Minibinder design against a DUF1643 domain-containing protein

A tyrosine in a short helical stretch near the C-terminus is the landmark of this site on a DUF1643 domain-containing protein from the Terrabacteria group. Around it lie several arginines, a lysine, a leucine and prolines, spread over helices and loops. Nothing here is measured: both the structures and the effects of mutations come from a prediction model.

Target sequence: MVAAADFMVKGAQLSEDGVYRYELSRLWKSAPRDCWIMLNPSTADANVDDPTIRRCIDFSKRWGAGGIRVVNLFALRAVDPNTLRRHPDPIGAENDAAIARAVTLARLHGARVIAAWGSHVMTVHRGRHVRDLVGGPLQALGLTRGRHPRHPLYVRKDTQLVPYSPV

Starting binder, 72 residues: QWLSPSRRRFLEAARAALQRRLDRLARGDDGDDDDEDDDDRIRRYARRYGVPISDDEAEALAEVLGEELLAQ

In silico complex, binder last:
């Protein structure tokens, strides 16, 4: 294996029509990959990082991870989260399986599973569903007063993870 | 009640500060060290402009403004 000075393997799992992104992955060294559960994908794809993805990478690098997998409560690609409310299927048919697989892989390798989907009203029922789907412990970058897991862009760079209980 | 000139200026300054941080992150600025949560940043700006603000208000503004800026 030949390593480059700035080595990163990038991937994404999209639906055939590109409407859904079920997973985004970044790998930069041989170490466990953290799993991030966000609200929904934005413009990032296999080769382009948006500010949210860059922030997740930065956090996971600081924690010693070798990569990330990003999965979402809703797989529908949209810039405006209010689009999720209007769409007939914002979750996507393959999304529950993608979340479960990514979480299982992270736990198997002793990596972190981070809930970071924010406090949008759409998260109340779907967040509970995903929590039940994956079971076991989750972590968060802190909780809002409504006990929603905070988004990585809105917290300082040295934020410590806390246990997440969505009671 | 009424939105005072100080409160209006505070909101404009807070939004601009969040925008600048998000713009730096969007550029992939590796040296963009952010030592402050966005709700703490909003409280700091409220103090600077003499605008009283609760912790709940600061948290709500951080979320609302952040979502608006990300949706642009």
């Amino acid at each position: 294996m030949v390593a480059a000075a700035d080595f990163m393997v990038k991937g994404a799992q999209l639906s055939e029509d590109g409407v859904y992104r079920y997973e985004l992955s970044r790998l930069w060294k041989s170490a466990p990959r953290d799993c991030w559960i966000m609200l929904n994908p934005s413009t990032a794809d296999a080769n382009v990082d948006d500010p949210t993805i860059r922030r997740c990478i930065d956090f996971s690098k600081r924690w010693g991870a070798g990569g990330i997998r990003v999965v979402n409560l809703f797989a529908l690609r949209a810039v405006d989260p209010n689009t999720l409310r209007r769409h007939p299927d914002p979750i996507g048919a393959e999304n529950d399986a993608a979340i479960a697989r990514a979480v299982t892989l992270a736990r198997l390798h002793g990596a972190r599973v981070i809930a970071a989907w924010g406090s949008h009203v759409m998260t109340v029922h779907r967040g509970r569903h995903v929590r039940d789907l994956v079971g076991g412990p989750l972590q968060a970058l802190g909780l809002t007063r409504g006990r929603h897991p905070r988004h990585p862009l809105y917290v300082r760079k040295d934020t410590q993870l806390v246990p997440y209980s969505p009671v | 009640q009424w939105l005072s000139p100080s409160r209006r200026r505070f909101l404009e300054a807070a939004r601009a500060a969040l925008q600048r941080r998000l713009d730096r992150l969007a550029r992939g600025d590796d040296g963009d060290d952010d030592d402050e949560d966005d709700d703490d940043r909003i409280r700091r700006y409220a103090r600077r402009y003499g605008v009283p603000i609760s912790d709940d208000e600061a948290e709500a503004l951080a979320e609302v403004l952040g979502e608006e800026l990300l949706a642009q």

The starting binder has no reliably predicted position on the target. Each variant is made from the working design, the best one so far, and compared with it. Mutations are always in the binder, and the residues they contact belong to the target.

D33->N/E59->D changes a loop residue and a helix 3 residue, neither with assignable contacts. Against the working design, the pair is predicted to make a poorer binder. The variant also lacks a reliable pose, so contacts cannot explain the decline, and both mutations are dropped.

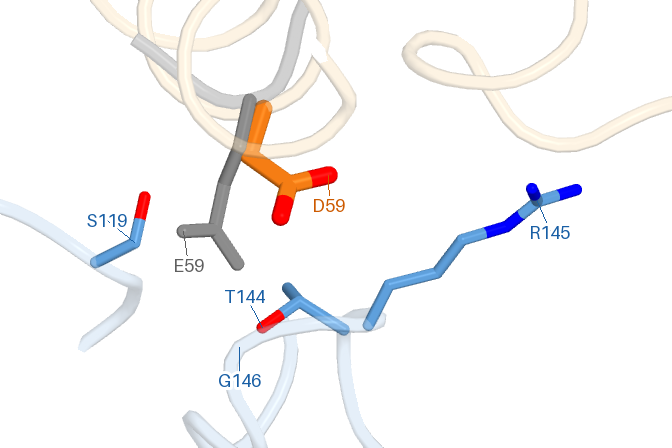
E59->D near target S119, T144 and R145, with the old binder laid onto the new pose, the old side chain in gray, the new one in orange and target residues in blue. Only one of the repeated predictions is pictured each time, with dashes for its possible hydrogen bonds; the description keeps to bonds found in a majority of the models.

D35->Y/E63->Y puts tyrosines in place of acids in the loop and helix 3, again with no known contacts. The variant is expected to bind about as well. Its placement remains uncertain, and the starting sequence stays the working design.

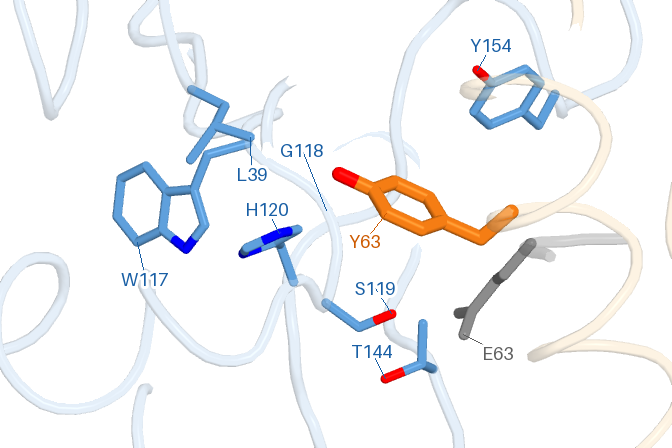
E63->Y with target G118, S119, H120 and Y154.

S6->A/A60->S alters helices 1 and 3, where the old residues likewise have no defined partners. This variant performs better in the prediction and becomes the working design. A pose now emerges, though neither new residue steadily touches the target. The effect may be indirect, perhaps through the binder's fold, and cannot be assigned to either mutation.

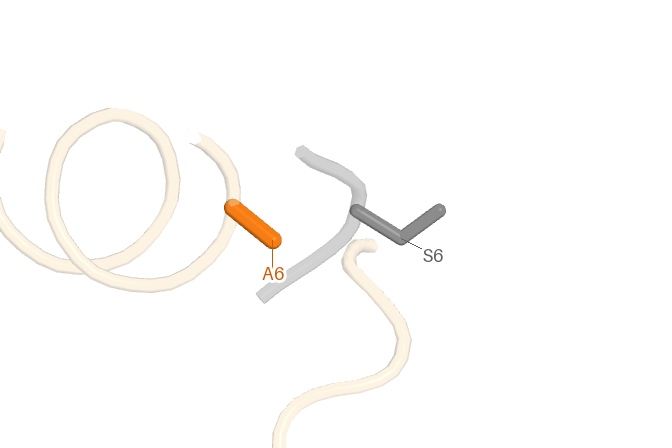
S6->A, with no target residue close enough to draw.

R21->Y/L70->D replaces a helix 1 arginine, which hydrogen bonds to the backbone of target L153 despite the nearby positive R55, and a helix 3 leucine that rests against L153. Predicted binding deteriorates. The pose becomes unreliable again, plausibly because a hydrogen bond and a nonpolar contact at L153 are removed together. Neither mutation is kept.

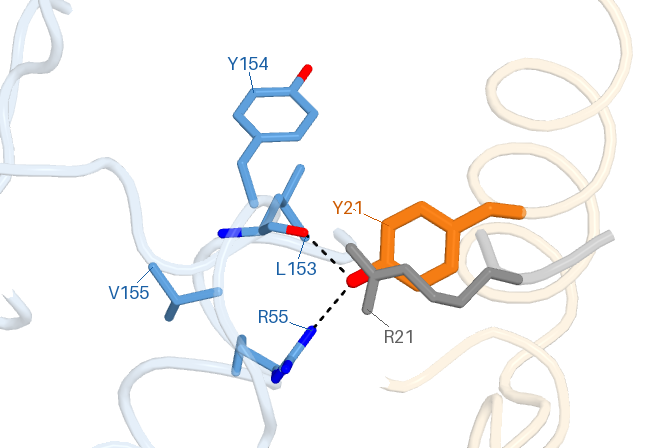
R21->Y with target R55, L153, Y154 and V155.

E36->F changes a loop glutamate that only grazes target R156. The mutation is predicted to leave a poorer binder and is discarded. The model can no longer place the binder with confidence. So light a contact hardly explains this, though an acid may suit this basic surface better than a bulky ring.

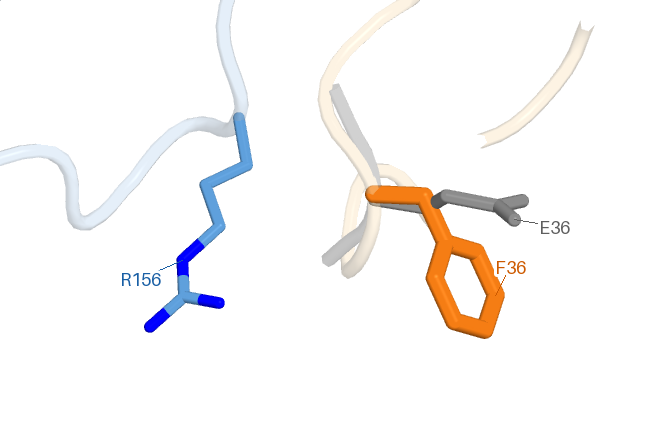
E36->F beside target R156.

L25->F/D35->N involves a helix 1 leucine in faint contact with target R54, R55 and L153, and a loop aspartate that brushes R156. The variant is modelled to bind better, and both mutations are carried forward. Binder F25 packs against P51, R54, R55 and L153 and makes a backbone hydrogen bond to R54, while N35 makes one to R156. The ring probably fills space that leucine leaves open, although the asparagine may share the credit.

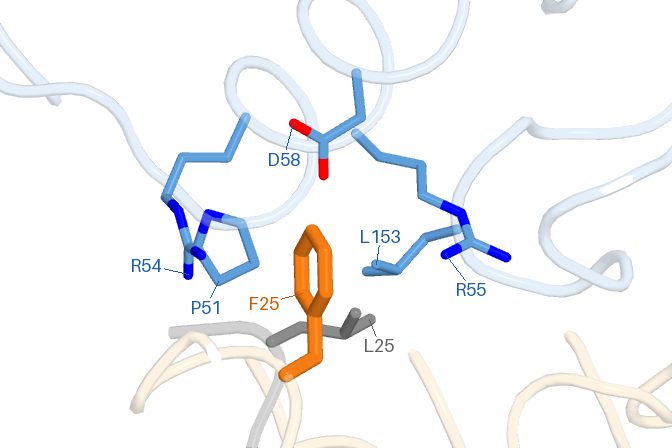
L25->F with target P51, R54, R55 and L153.

D56->E/E63->S changes two acids in helix 3. Binder D56 just reaches target R145, whereas E63 lies against G118, S119 and Y154 and hydrogen bonds to S119, including its backbone. The variant performs far worse in the model and is dropped. E56 is as marginal as before, but S63 retains only a slight touch on Y154, and binder D30 comes close to the like-charged target D58. The likeliest cause is that serine is too short to reach S119.

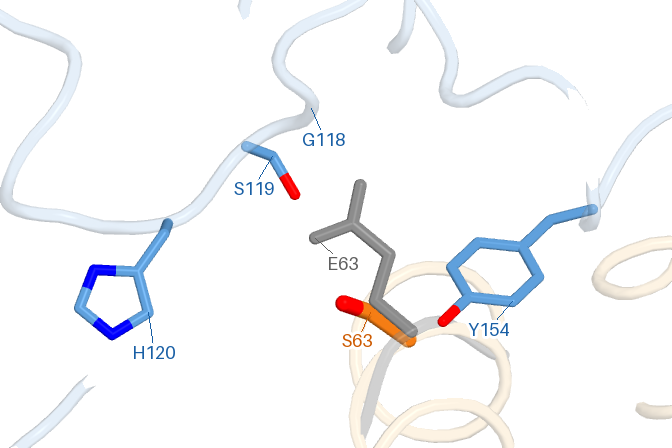
E63->S with target G118, S119, H120 and Y154.

D38->M replaces a helix 2 aspartate that packs against target Y154 and shares a backbone-to-backbone hydrogen bond with it. Predicted binding improves, and M38 joins the working design. Methionine keeps both interactions, and its uncharged, flexible side chain is probably a better neighbor for the aromatic ring. The interface also shifts: binder L18 meets Y154, L22 meets P51, and R21 bonds to the V155 backbone, while F25 loses its contacts with R54 and E67 its backbone bond to Y154.

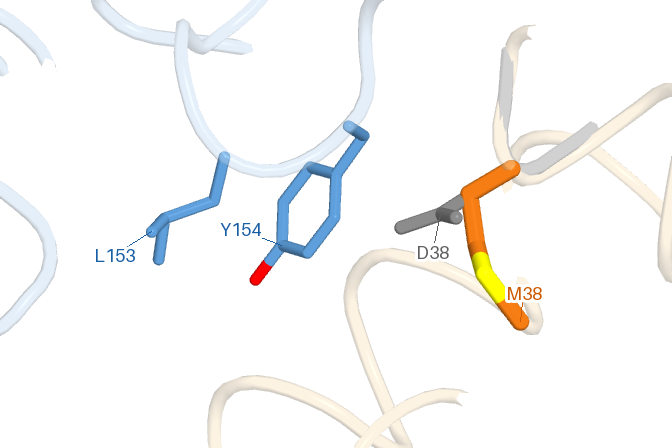
D38->M with target L153 and Y154.

N35->D/L70->D changes the loop asparagine, now lightly touching target R156 and K157, and the leucine that now sits on P51. The pair is predicted to make a much poorer binder and is not kept. Binder D35 gains a salt bridge to K157, but D70 lies near the negative target D50. Binder L18 and A62 lose their packing on Y154, and E63 its packing on S119. Trading a nonpolar contact for charge repulsion is the probable cost, consistent with the earlier variant containing D70, though neither tests it alone.

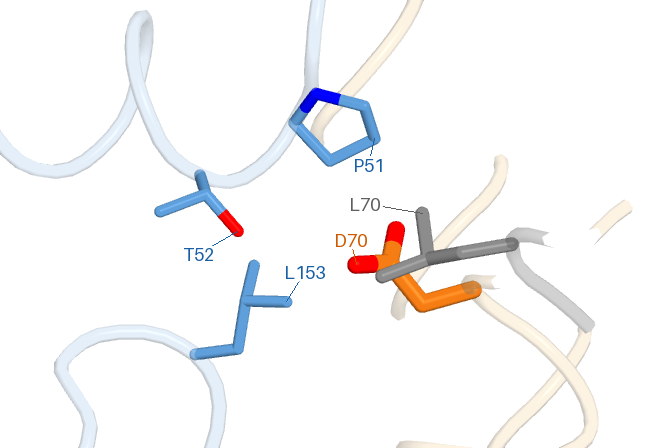
L70->D with target P51, T52 and L153.

D30->F/A62->P replaces a loop aspartate that skims target K157 and a helix 3 alanine lying against Y154. The variant is expected to bind better and becomes the working design. Binder F30 settles on R54, R55 and D58, and P62 stays on Y154, while L22 leaves P51 and D56 loses a salt bridge to R145. Aromatic rings pack well along arginine side chains, which may explain the gain, but this pair does not separate the two mutations.

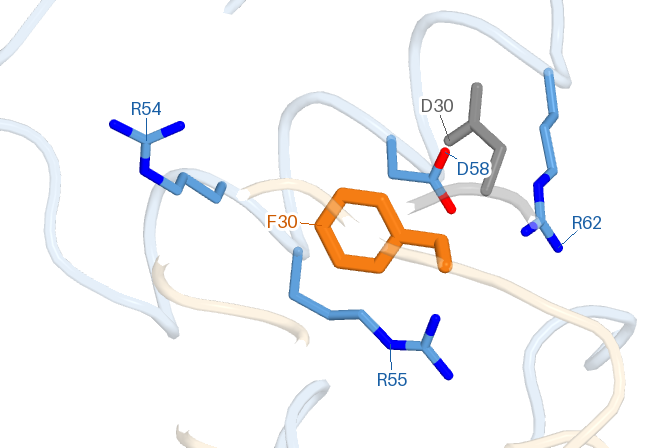
D30->F with target R54, R55, D58 and R62.

L18->V/E59->Y alters a helix 1 leucine packed against target Y154 and a helix 3 glutamate that lies on T144 and R145, bonds to the R145 backbone and forms a salt bridge with R150. In the model the variant performs on par with the working design, which is retained. Binder V18 scarcely reaches Y154, and Y59 packs on T144 and R150 without the polar bonds. New contacts may offset these losses: binder D37 meets R150, A71 meets V79, and P62 makes a backbone hydrogen bond to Y154.

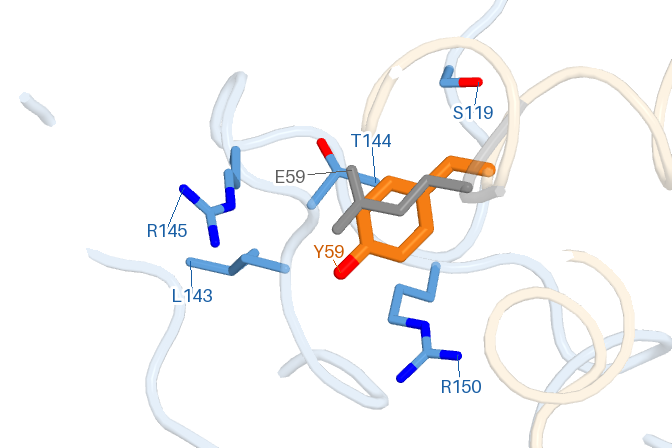
E59->Y with target T144, R145 and R150.

E36->D/E63->R changes the loop glutamate at the edge of target R156 and the glutamate that packs on G118 and Y154 and bonds to S119. Computed binding deteriorates, and both mutations are dropped. Binder D36 only grazes V155 and R156. R63 rests on H120 instead of bonding to S119, and binder E59 loses its salt bridge to R150. As with serine, the loss of the S119 bonds is the likely problem.

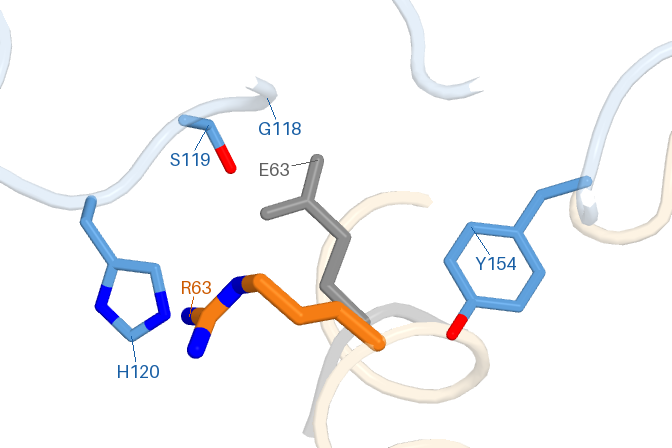
E63->R with target G118, S119, H120 and Y154.

F25->W/D37->E enlarges the phenylalanine on target P51, R55 and L153, and a loop aspartate that packs on R156 and bonds to its backbone. The predicted result is a much poorer binder, so neither is kept. Binder W25 loses P51, E37 packs on V155 and R156 without the hydrogen bond, and R21 moves away from R55 and loses its bond to V155. Either larger side chain may be too big for its place.

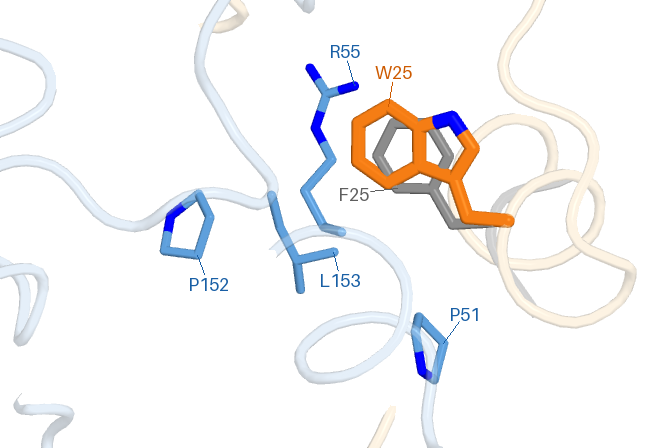
F25->W with target P51, R55 and L153.

D29->E/D37->S changes a loop aspartate with no steady target contact and the same aspartate on target R156. The variant is predicted to bind better, and both mutations are adopted. Binder E29 remains without a steady partner, while S37 packs against V155. Binder D34 now lies on R55, N35 makes a backbone hydrogen bond to R156, and A71 reaches V79. A smaller residue at 37 may let the loop settle more closely, though E29 could also contribute.

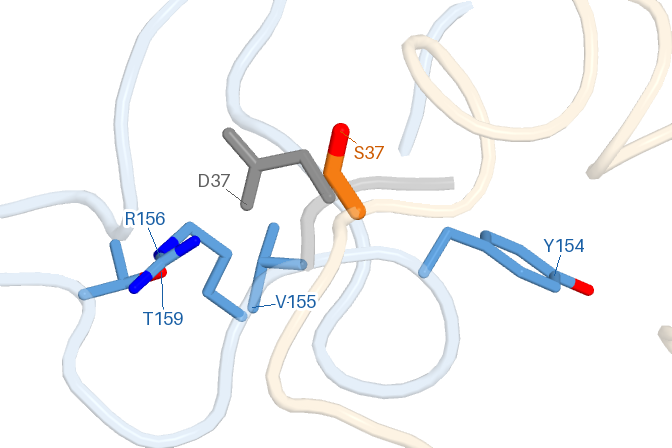
D37->S with target Y154, V155, R156 and T159.

F30->D restores the starting residue in place of the ring lying on target R54, R55 and D58. This variant performs far worse in the prediction, and F30 stays. Binder D30 forms a salt bridge with K157 and E67 gains contact with H120, but the ring's packing is gone, as is that of D34 on R55 and S37 on V155. This single mutation shows that the model strongly prefers phenylalanine here, probably because it anchors the loop better than a salt bridge does.

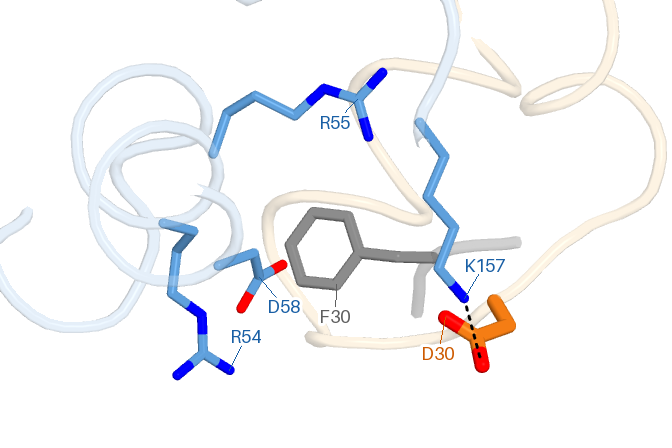
F30->D with target R54, R55, D58 and K157.

S37->W replaces the small loop residue resting on target V155. Predicted binding deteriorates sharply, and the serine is retained. Tryptophan spreads over R150, V155, R156 and T159, but binder D34 loses its packing on R55 and K157 and its salt bridge to R55. The bulk apparently displaces the loop, in keeping with the results for glutamate and serine at this position.

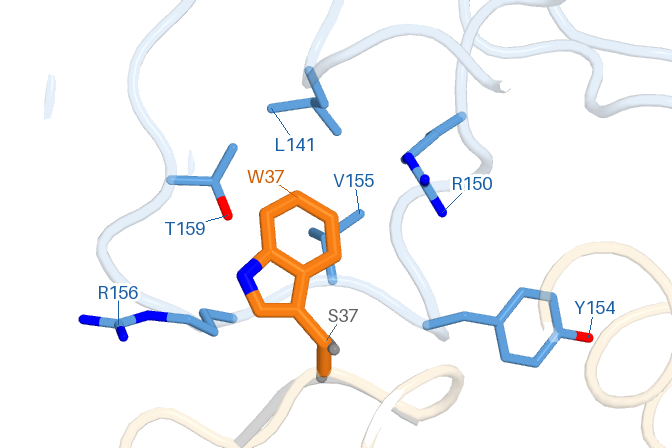
S37->W with target R150, V155, R156 and T159.

G66->A/E67->R changes neighbors in helix 3, a glycine in slight contact with target Y154 and a glutamate against P81. The pair is predicted to leave a poorer binder and is dropped. Binder A66 packs on Y154 and R67 stays on P81, but E63 loses its packing on S119. The added methyl group may nudge the helix, or the positive charge may suit this basic site poorly.

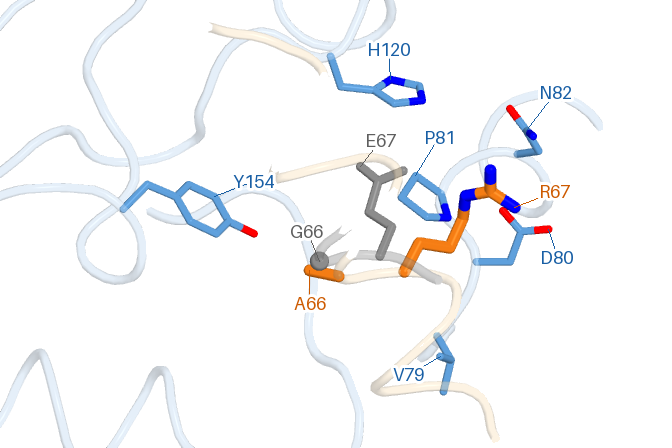
G66->A/E67->R with target P81, H120 and Y154.

The best design overall is the one obtained with D29->E/D37->S. It has a confidently modelled interface and is predicted to bind far better than the start. In full it carries S6->A/L25->F/D29->E/D30->F/D35->N/D37->S/D38->M/A60->S/A62->P.

Final binder: QWLSPARRRFLEAARAALQRRLDRFARGEFGDDDNESMDDRIRRYARRYGVPISDDEAESLPEVLGEELLAQ

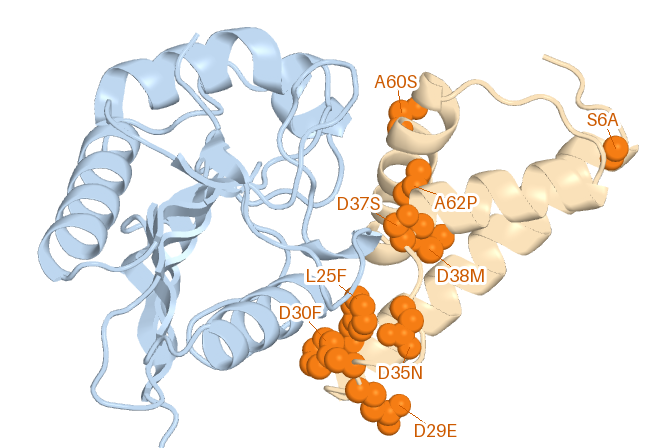
The final complex, with the target in pale blue, the binder in pale orange and side chains that differ from the start as orange spheres.

The predictions favor a binder that surrounds target Y154 with nonpolar side chains, here L18, M38 and P62, with methionine preferred over aspartate at 38. They favor phenylalanine at binder position 30, across target R54, R55 and D58. From paired mutations, they also favor phenylalanine at 25, on P51, R55 and L153, and leucine at 70, on P51. The polar contacts that accompany the better designs are binder E63 bonding to S119, R21 bonding to the backbone of L153 and V155, and a small residue at 37 that appears to let D34 reach R55 and K157. Binder D39, D55, D56 and E59 pair with target R145 and R150, although tyrosine at 59 seems tolerated.

The changes to avoid, by these predictions, are bulk at binder position 37, phenylalanine at 36 and aspartate at 30, and probably also aspartate at 70, tryptophan at 25 and serine or arginine at 63. Although the site is rich in positive charge, the model does not favor gaining a salt bridge to K157 at the expense of close packing.